# Redesigning an antibody interface against Phosphocarrier protein HPr

Target, Phosphocarrier protein HPr from a Deltaproteobacteria bacterium: MIVEETFEIVNEKGMHARAAGKVVALAKQFESEIYLIKDGNAVDAKSILEMMTLAAAKGSKVTVRAEGRDAQTAVAAIGAVIEDKFGEEA

Starting antibody, heavy-chain and light-chain variable domains, each numbered sequentially: VH: EVQLVESGGGLVQPGGSLRLSCAASGFTISDYPMHWVRQAPGKGLEWVASIEVNRDLTSYADSVKGRFTISADTSKNTAYLQMNSLRAEDTAVYYCARPLPNDRVVSGGGTRRDYWGQGTLVTVSS VL: DIQMTQSPSSLSASVGDRVTITCRASQSEFASIAWYQQKPGKAPKLLIYSAYNLQSGVPSRFSGSRSGTDFTLTISSLQPEDFATYYCQQLDYITLISTFGQGTKVEIK

Everything here is computed, not measured: the structures are modelled, and each verdict on binding is a prediction based on how a model scores the interface.

## 1. Heavy-chain R55F with light-chain A51F

The baseline is the starting antibody. Its heavy-chain R55, in CDR-H2, packs against target F30, while light-chain A51, in CDR-L2, only grazes target D84. If the R55F/A51F variant were made, would it lose grip on the target?

Prediction: Yes, its grip would loosen, and by a lot. The model finds no dependable placement for either new side chain, so there are no new contacts to compare. Phenylalanine removes a positive charge at 55 and adds bulk at 51, and either change could plausibly be at fault. The baseline stays.

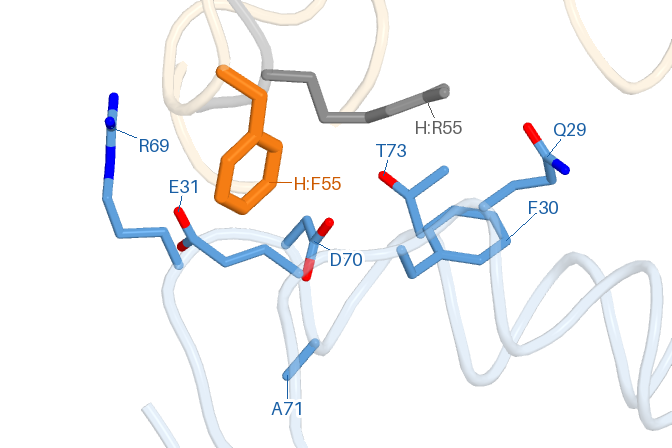
Heavy-chain R55F beside target residues Q29, F30, D70 and T73, with the old side chain gray, the new one orange and the target blue. Throughout, dashed lines are the polar contacts of just the one model drawn; only those that persist from model to model count as bonds in the text.

## 2. Heavy-chain R55H with light-chain I94M

The same arginine changes again, this time to histidine. Alongside it, light-chain I94, a CDR-L3 residue packed on target L26 and Q29, becomes methionine. Does R55H/I94M make this binder stickier to the target?

Prediction: No, much less sticky. Again the modelled pose is too uncertain to show what the new residues touch. Histidine is shorter than arginine and methionine is more flexible than isoleucine, but the pair was tried together, so the loss can't be assigned to either. The baseline stays.

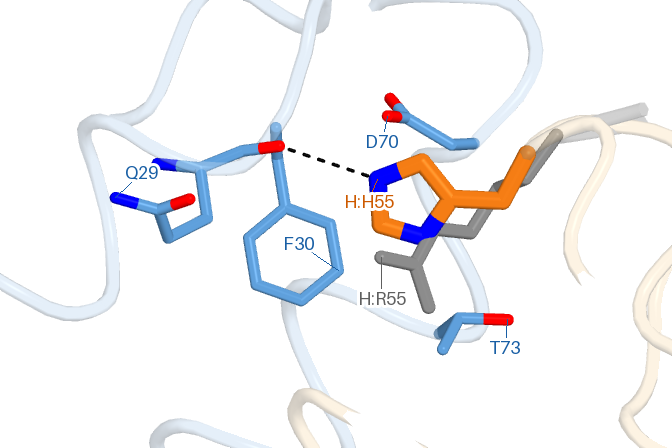
Heavy-chain R55H near target residues Q29, F30, D70 and T73.

## 3. Light-chain F30Y with light-chain Y52T

Light-chain F30, in CDR-L1, packs on target A25 and L26. Light-chain Y52, in CDR-L2, packs on target D84 and K85, and its side chain hydrogen-bonds to the backbone of E88. Would F30Y/Y52T hurt how this binder sticks to the target?

Prediction: Yes, it's predicted to hurt badly. No reliable pose emerges for the variant. F30Y merely adds a hydroxyl, whereas Y52T discards a whole aromatic ring, so the second substitution looks the likelier culprit, though this round can't separate them. The baseline stays.

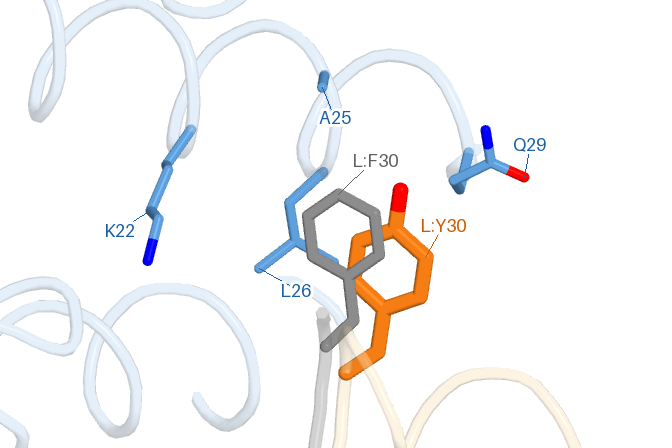
Light-chain F30Y near target residues K22, A25, L26 and Q29.

## 4. Light-chain I94V

This round returns to light-chain position 94, where isoleucine packs on target L26 and Q29. Valine is also branched and greasy, but slightly smaller. Could I94V weaken the interaction with the target?

Prediction: Unlikely; it should strengthen it, and by a large margin. V94 still packs on Q29 but gives up L26, while light-chain F30 now reaches Q29 as well. The smaller side chain may simply fit better here, but such modest contact changes don't fully explain so large a gain. The variant becomes the new baseline, and V94 is carried forward.

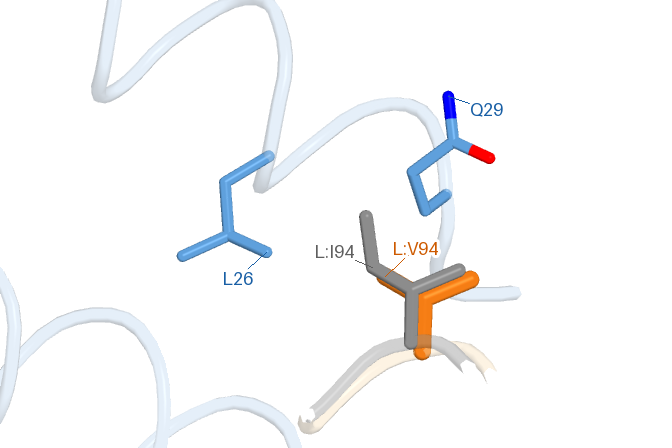
Light-chain I94V near target residues L26 and Q29.

## 5. Heavy-chain Y32R, R55K, N102D and D103K

In the baseline, heavy-chain Y32 (CDR-H1) packs on and hydrogen-bonds to target Q72, R55 now packs on target D70, and N102 (CDR-H3) packs on target E5 and A76. D103 has no steady target contact. Does Y32R/R55K/N102D/D103K do anything to binding at all?

Prediction: Yes, it weakens it greatly. R32 only brushes Q72 and D102 touches nothing steadily, though K55 keeps D70. K103 gains a salt bridge to E83 and packs on E5 and F7, and the backbone of R104 hydrogen-bonds to E5. One plausible cost is N102D, which brings a negative charge towards acidic E5, but the four changes aren't separated. The baseline stays.

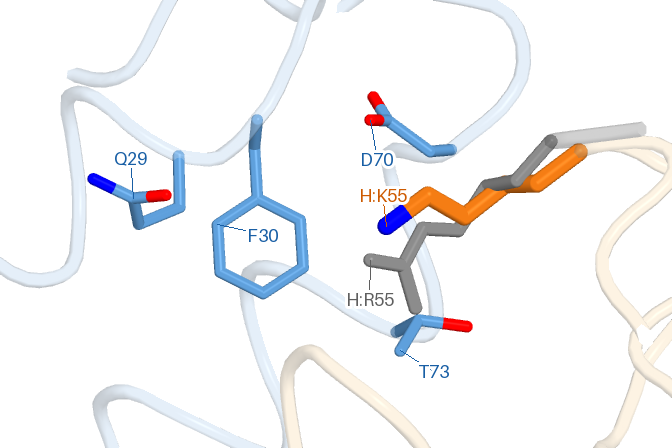
Heavy-chain R55K near target residues Q29, F30, D70 and T73.

## 6. Heavy-chain P33H, R55K and D56S with light-chain Y52M

Heavy-chain P33 (CDR-H1) barely meets target T73, R55 packs on D70, and D56 (CDR-H2) forms a salt bridge with target R69. Light-chain Y52 still holds D84, K85 and the backbone of E88. If the P33H/R55K/D56S/Y52M variant were made, would it lose grip on the target?

Prediction: Yes, its grip would loosen severely. The model can't place the altered residues with confidence. Neutral serine can't replace aspartate's salt bridge, and methionine has neither tyrosine's ring nor its hydroxyl, so both are candidates for the loss. The baseline stays.

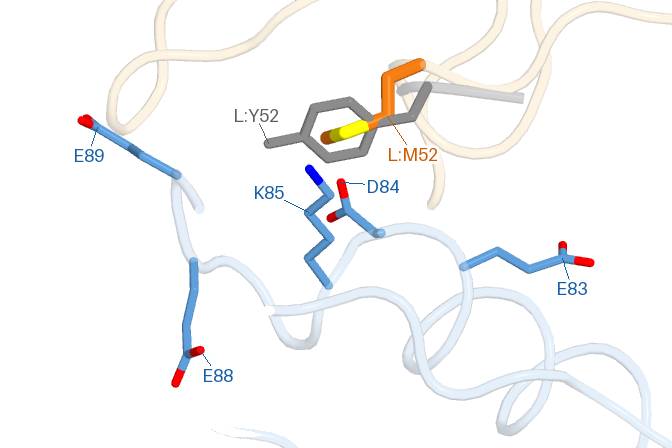
Light-chain Y52M near target residues E83, D84, K85, E88 and E89.

## 7. Light-chain Y52F with light-chain Y93H

Phenylalanine at light-chain 52 keeps the ring and drops only the hydroxyl. Light-chain Y93, in CDR-L3, packs on target A76, A77 and A80 and becomes histidine. Does Y52F/Y93H make this binder stickier to the target?

Prediction: No, less sticky. F52 still packs on D84 and K85 but loses the hydrogen bond to E88's backbone, as it must without a hydroxyl. H93 keeps A77 and A80 but not A76. Both changes trim contacts, so the loss may be shared. The baseline stays.

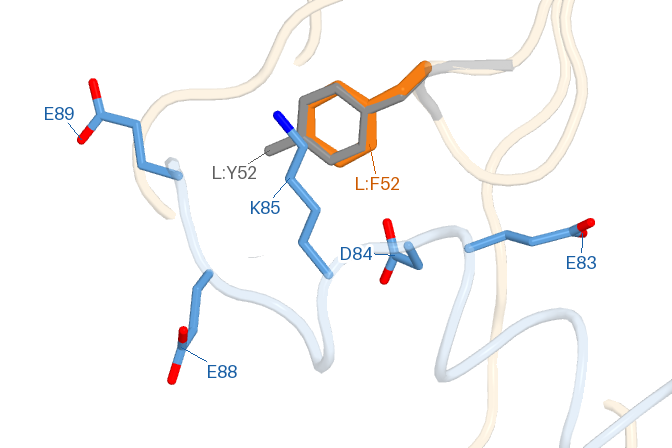
Light-chain Y52F near target residues E83, D84, K85, E88 and E89.

## 8. Light-chain Y52D

Now light-chain Y52 changes alone, from an aromatic residue to a small acid, at a spot where it packs on D84 and K85 and bonds to the backbone of E88. Would Y52D hurt how this binder sticks to the target?

Prediction: Yes, it's predicted to hurt a great deal. The variant's pose is too unsure to read contacts from, but with a single substitution the blame is clear. Aspartate lacks the ring and probably sits poorly near acidic D84. The baseline stays.

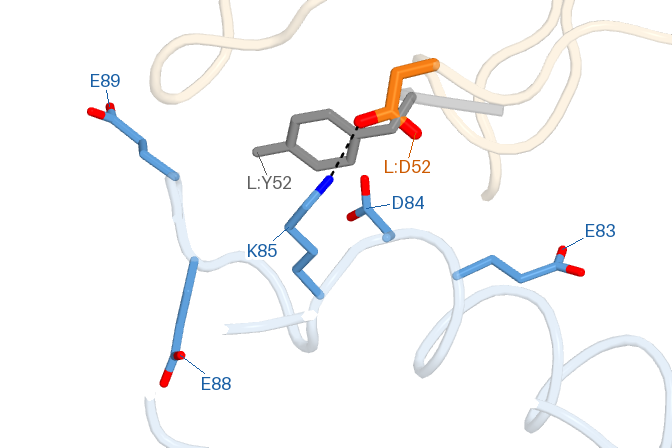
Light-chain Y52D near target residues E83, D84, K85, E88 and E89.

## 9. Light-chain N53D

Next door in CDR-L2, the side chain of light-chain N53 hydrogen-bonds to the backbone of target E83 and packs on that residue. Aspartate is almost the same size but negatively charged. Could N53D weaken the interaction with the target?

Prediction: Yes, it likely weakens it. D53 still packs on E83, but the hydrogen bond is gone and two negative charges now sit close together. Repulsion is the natural inference, since little but charge has changed. The baseline stays.

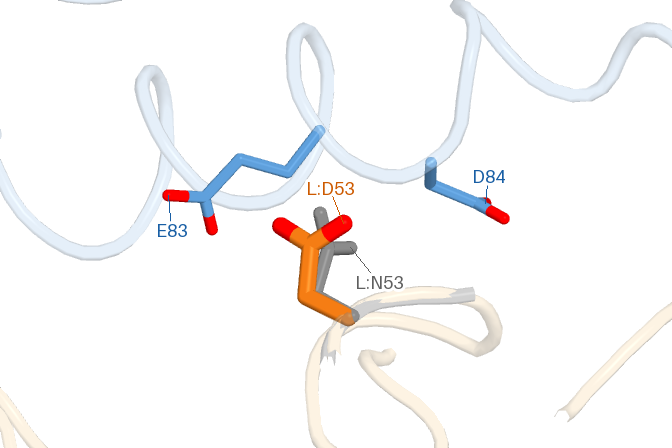
Light-chain N53D near target residues E83 and D84.

## 10. Heavy-chain R112N with light-chain V94S

Heavy-chain R112, in CDR-H3, forms salt bridges with target E5 and E83. Light-chain V94 packs on Q29. Does R112N/V94S do anything to binding at all?

Prediction: Yes, it weakens it, by a large amount. N112 makes no steady contact, and heavy-chain R104 picks up a salt bridge with E83 instead. S94 hydrogen-bonds to Q29, yet light-chain F30 lets go of that residue. Neutral asparagine can't pair with two acids as arginine does, which may matter most, but the polar swap at 94 could contribute. The baseline stays.

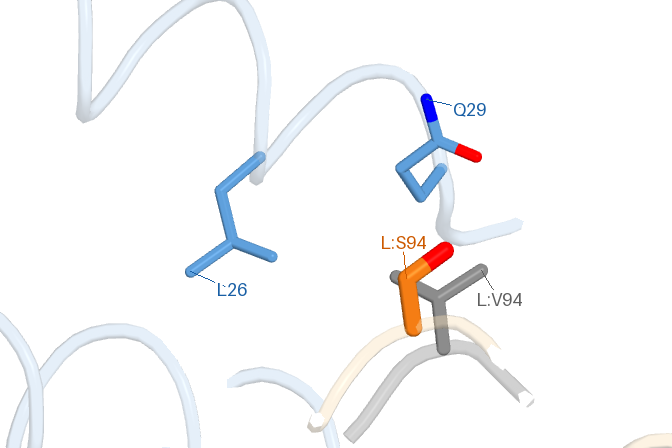
Light-chain V94S near target residues L26 and Q29.

## 11. Heavy-chain N102F with light-chain L96G

Heavy-chain N102 packs on target E5 and A76. Light-chain L96, in CDR-L3, has no steady contact with the target. If the N102F/L96G variant were made, would it lose grip on the target?

Prediction: No, its grip would tighten. F102 packs on A76, and its backbone hydrogen-bonds to Q72, while G96 remains out of contact. A large greasy ring suits an alanine surface, so N102F is the more visible candidate, though an indirect effect of L96G can't be excluded. Both substitutions enter the new baseline.

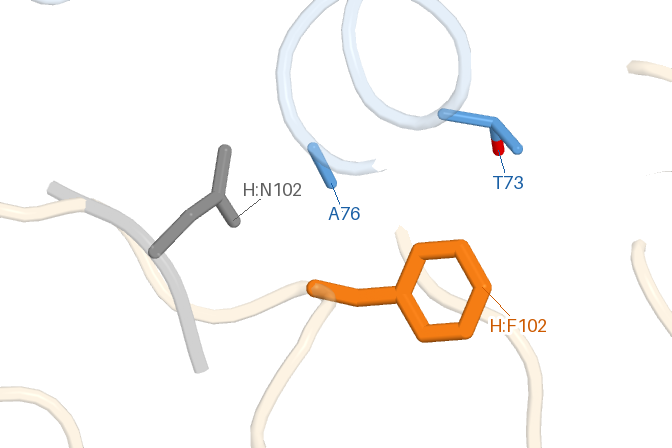
Heavy-chain N102F near target residues T73 and A76.

## 12. Heavy-chain R55N and F102Y with light-chain Y49S and S50V

Heavy-chain R55 packs on D70, and F102 contacts A76 and Q72 as just described. Light-chain Y49, a framework residue, packs on E83; S50, in CDR-L2, packs on and hydrogen-bonds to E83. Does R55N/F102Y/Y49S/S50V make this binder stickier to the target?

Prediction: No, far less sticky. N55 keeps D70 and Y102 keeps A76, but Y102 loses the backbone bond to Q72. S49 touches nothing steadily, and V50 packs on A80, E83 and D84 without the hydrogen bond. Heavy-chain D31 and Y32 also lose their packing on M1 and Q72. Trading polar serine for valine beside an acid may be part of the cost, but the four changes stay entangled. The baseline stays.

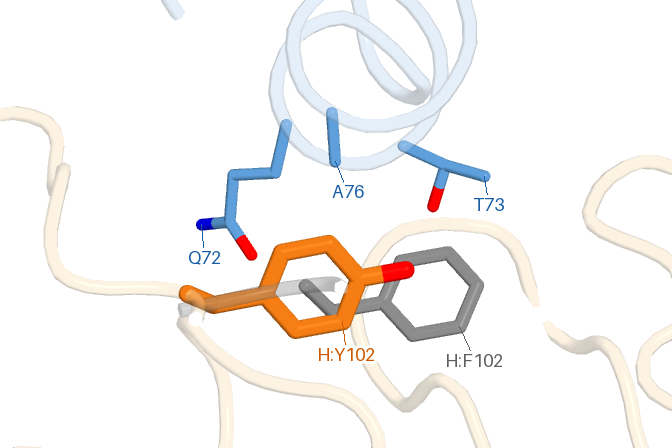
Heavy-chain F102Y near target residues Q72, T73 and A76.

## 13. Heavy-chain V106I with light-chain F30Y

Heavy-chain V106, in CDR-H3, has no steady target contact. Light-chain F30 packs on A25, L26 and Q29, and F30Y returns with a different partner. Would V106I/F30Y hurt how this binder sticks to the target?

Prediction: No, likely no real effect. Y30 keeps L26 and Q29 but drops A25, I106 stays clear of the target, and heavy-chain Y32 loses its packing on Q72. Tyrosine retains the ring, which may be why it is tolerated. The baseline stays.

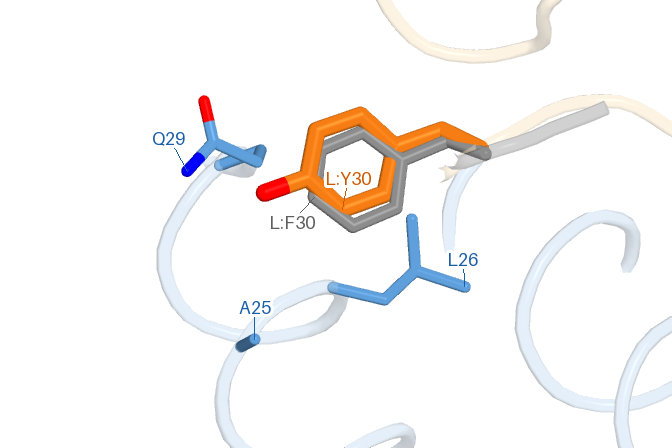
Light-chain F30Y near target residues A25, L26 and Q29.

## 14. Heavy-chain V53I, L100Y, P101Y and G109T

None of these heavy-chain residues touches the target steadily: V53 lies in CDR-H2, the others in CDR-H3. Could V53I/L100Y/P101Y/G109T weaken the interaction with the target?

Prediction: Unlikely; it should strengthen it. Y101 now packs on Q72, T73 and A76 and hydrogen-bonds to T73. T109 just grazes E5, while I53 and Y100 remain out of steady contact. Heavy-chain R112 and light-chain N53 also pack on E83, and light-chain S67 on E89. Y101's aromatic, polar side chain offers the clearest explanation, but not an isolated one. All four substitutions join the new baseline.

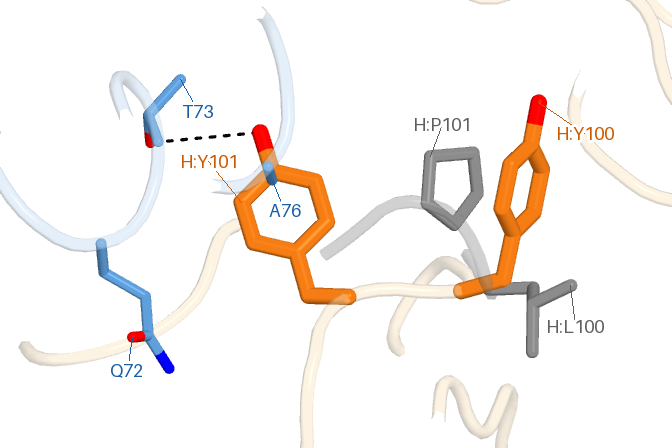
Heavy-chain L100Y and P101Y near target residues Q72, T73 and A76.

## 15. Heavy-chain D31T with light-chain Y93I

Heavy-chain D31 (CDR-H1) lightly touches M1 and Q72. Light-chain Y93 now packs on T73, A76, A77 and A80. Does D31T/Y93I do anything to binding at all?

Prediction: Yes, it weakens it. I93 holds only A77, and T31 only brushes Q72. Heavy-chain Y101 loses T73, and light-chain Y49 loses E83. Isoleucine's smaller, non-aromatic side chain probably covers less of the alanine surface, though D31T came along too. The baseline stays.

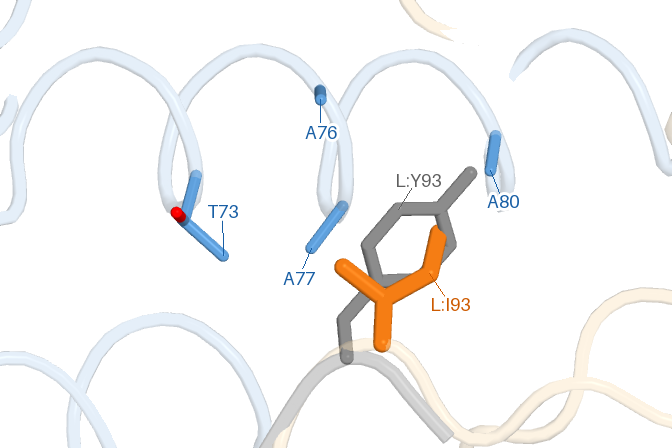
Light-chain Y93I near target residues T73, A76, A77 and A80.

## 16. Heavy-chain R55Y, Y101H and D103L with light-chain Y93F

Heavy-chain R55 packs on D70, Y101 on Q72, T73 and A76 with a hydrogen bond to T73, and D103 on nothing steady. Light-chain Y93 covers T73 and the nearby alanines. If the R55Y/Y101H/D103L/Y93F variant were made, would it lose grip on the target?

Prediction: Yes, its grip would loosen a great deal. Y55 packs on E31, R69 and D70, and F93 keeps all of Y93's contacts, but H101 barely reaches A76. L103 remains out of contact, and three residues lose their packing on E83: heavy-chain R112 and light-chain Y49 and N53. The smaller ring at 101 is a reasonable suspect, not a proven one. The baseline stays.

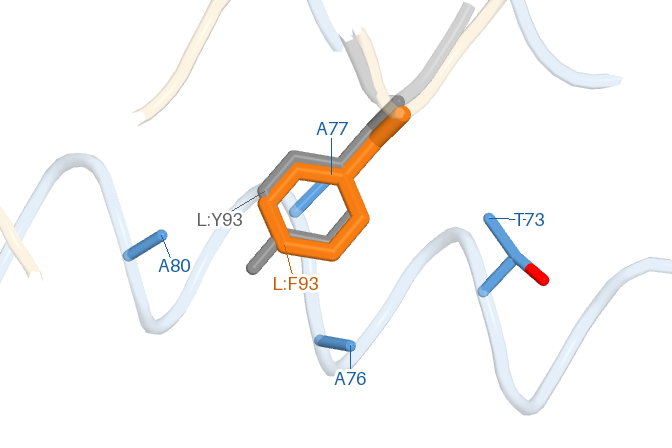
Light-chain Y93F near target residues T73, A76, A77 and A80.

## 17. Heavy-chain R104Y

Heavy-chain R104, in CDR-H3, makes only slight contact with M1, V3 and Q72. Does R104Y make this binder stickier to the target?

Prediction: No, about equally sticky. Y104 packs more firmly on V3 and Q72, yet the predicted binding doesn't move. Losing the positive charge near an acidic target may offset the added packing, but the contacts don't settle it. The baseline stays.

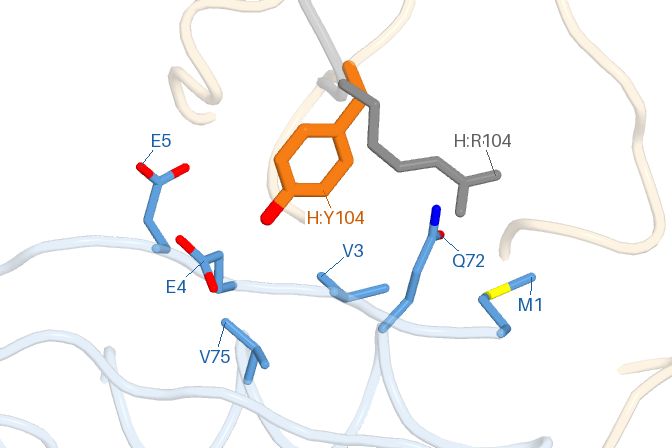
Heavy-chain R104Y near target residues M1, V3, E4, E5, Q72 and V75.

## 18. Light-chain Y49D with light-chain Y93L

Light-chain Y49 packs on E83, and Y93 covers T73, A76, A77 and A80. Would Y49D/Y93L hurt how this binder sticks to the target?

Prediction: Yes, it's predicted to hurt. D49 places a negative charge near E83, and L93 keeps only A77 and A80. S50 gains packing on D84, but heavy-chain Y101 loses its hydrogen bond to T73, F102 its packing on E5, and R112 its hydrogen bond to A76's backbone. Charge repulsion at 49 is a likely contributor, alongside the lost ring at 93. The baseline stays.

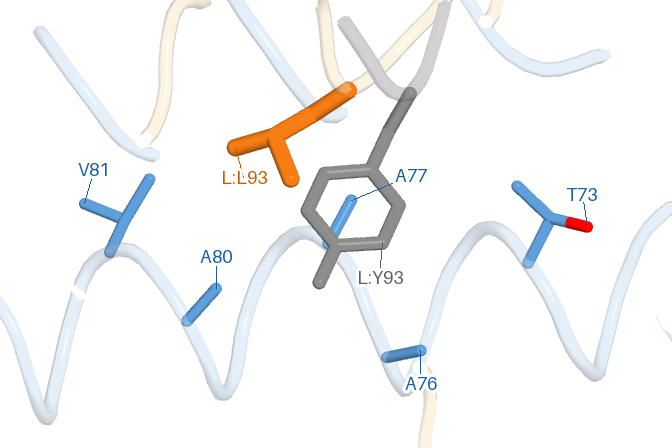
Light-chain Y93L near target residues T73, A76, A77, A80 and V81.

## The best design

The overall best is the round 14 antibody, predicted to bind far better than the start. It carries light-chain I94V and L96G and heavy-chain V53I, L100Y, P101Y, N102F and G109T.

Best design, heavy-chain and light-chain variable domains: VH: EVQLVESGGGLVQPGGSLRLSCAASGFTISDYPMHWVRQAPGKGLEWVASIEINRDLTSYADSVKGRFTISADTSKNTAYLQMNSLRAEDTAVYYCARPYYFDRVVSGTGTRRDYWGQGTLVTVSS VL: DIQMTQSPSSLSASVGDRVTITCRASQSEFASIAWYQQKPGKAPKLLIYSAYNLQSGVPSRFSGSRSGTDFTLTISSLQPEDFATYYCQQLDYVTGISTFGQGTKVEIK

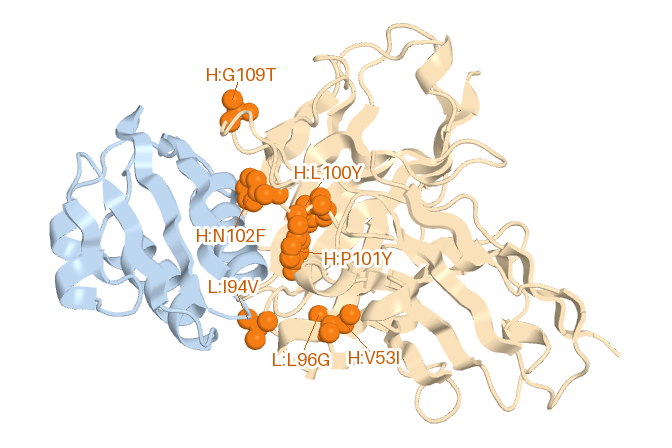
The whole final complex, target pale blue and binder pale orange, with side chains that differ from the start shown as orange spheres.

## What this target wants from a binder

The predictions favor aromatic side chains over the target's helical surface around Q72, T73, A76, A77 and A80. Heavy-chain Y101 and F102 and light-chain Y93 fill that role. Histidine, isoleucine and leucine at light-chain 93 all lost contacts in weaker variants; phenylalanine kept them, so its hydroxyl remains an open question.

At the acidic patch of E83 and D84, they favor positive or neutral polar groups: heavy-chain R112 and light-chain R66, S50 and N53. Avoid added negative charge here. N53D and Y52D each hurt alone, and Y49D appeared in a weaker pair. Light-chain Y52 looks best left as tyrosine, since every replacement tried, even phenylalanine, came with a loss.

Beside Q29, light-chain 94 favors compact, greasy valine. Its gain over isoleucine was isolated, while methionine and serine appeared only in losing combinations. At light-chain 30, an aromatic ring seems to be what counts.

Heavy-chain R55, near D70, deserves caution: all its replacements sat in much weaker variants, but never alone. D56, paired with R69, is likewise worth keeping, on thinner evidence. Heavy-chain 104 looks freer, since arginine and tyrosine are predicted to perform alike.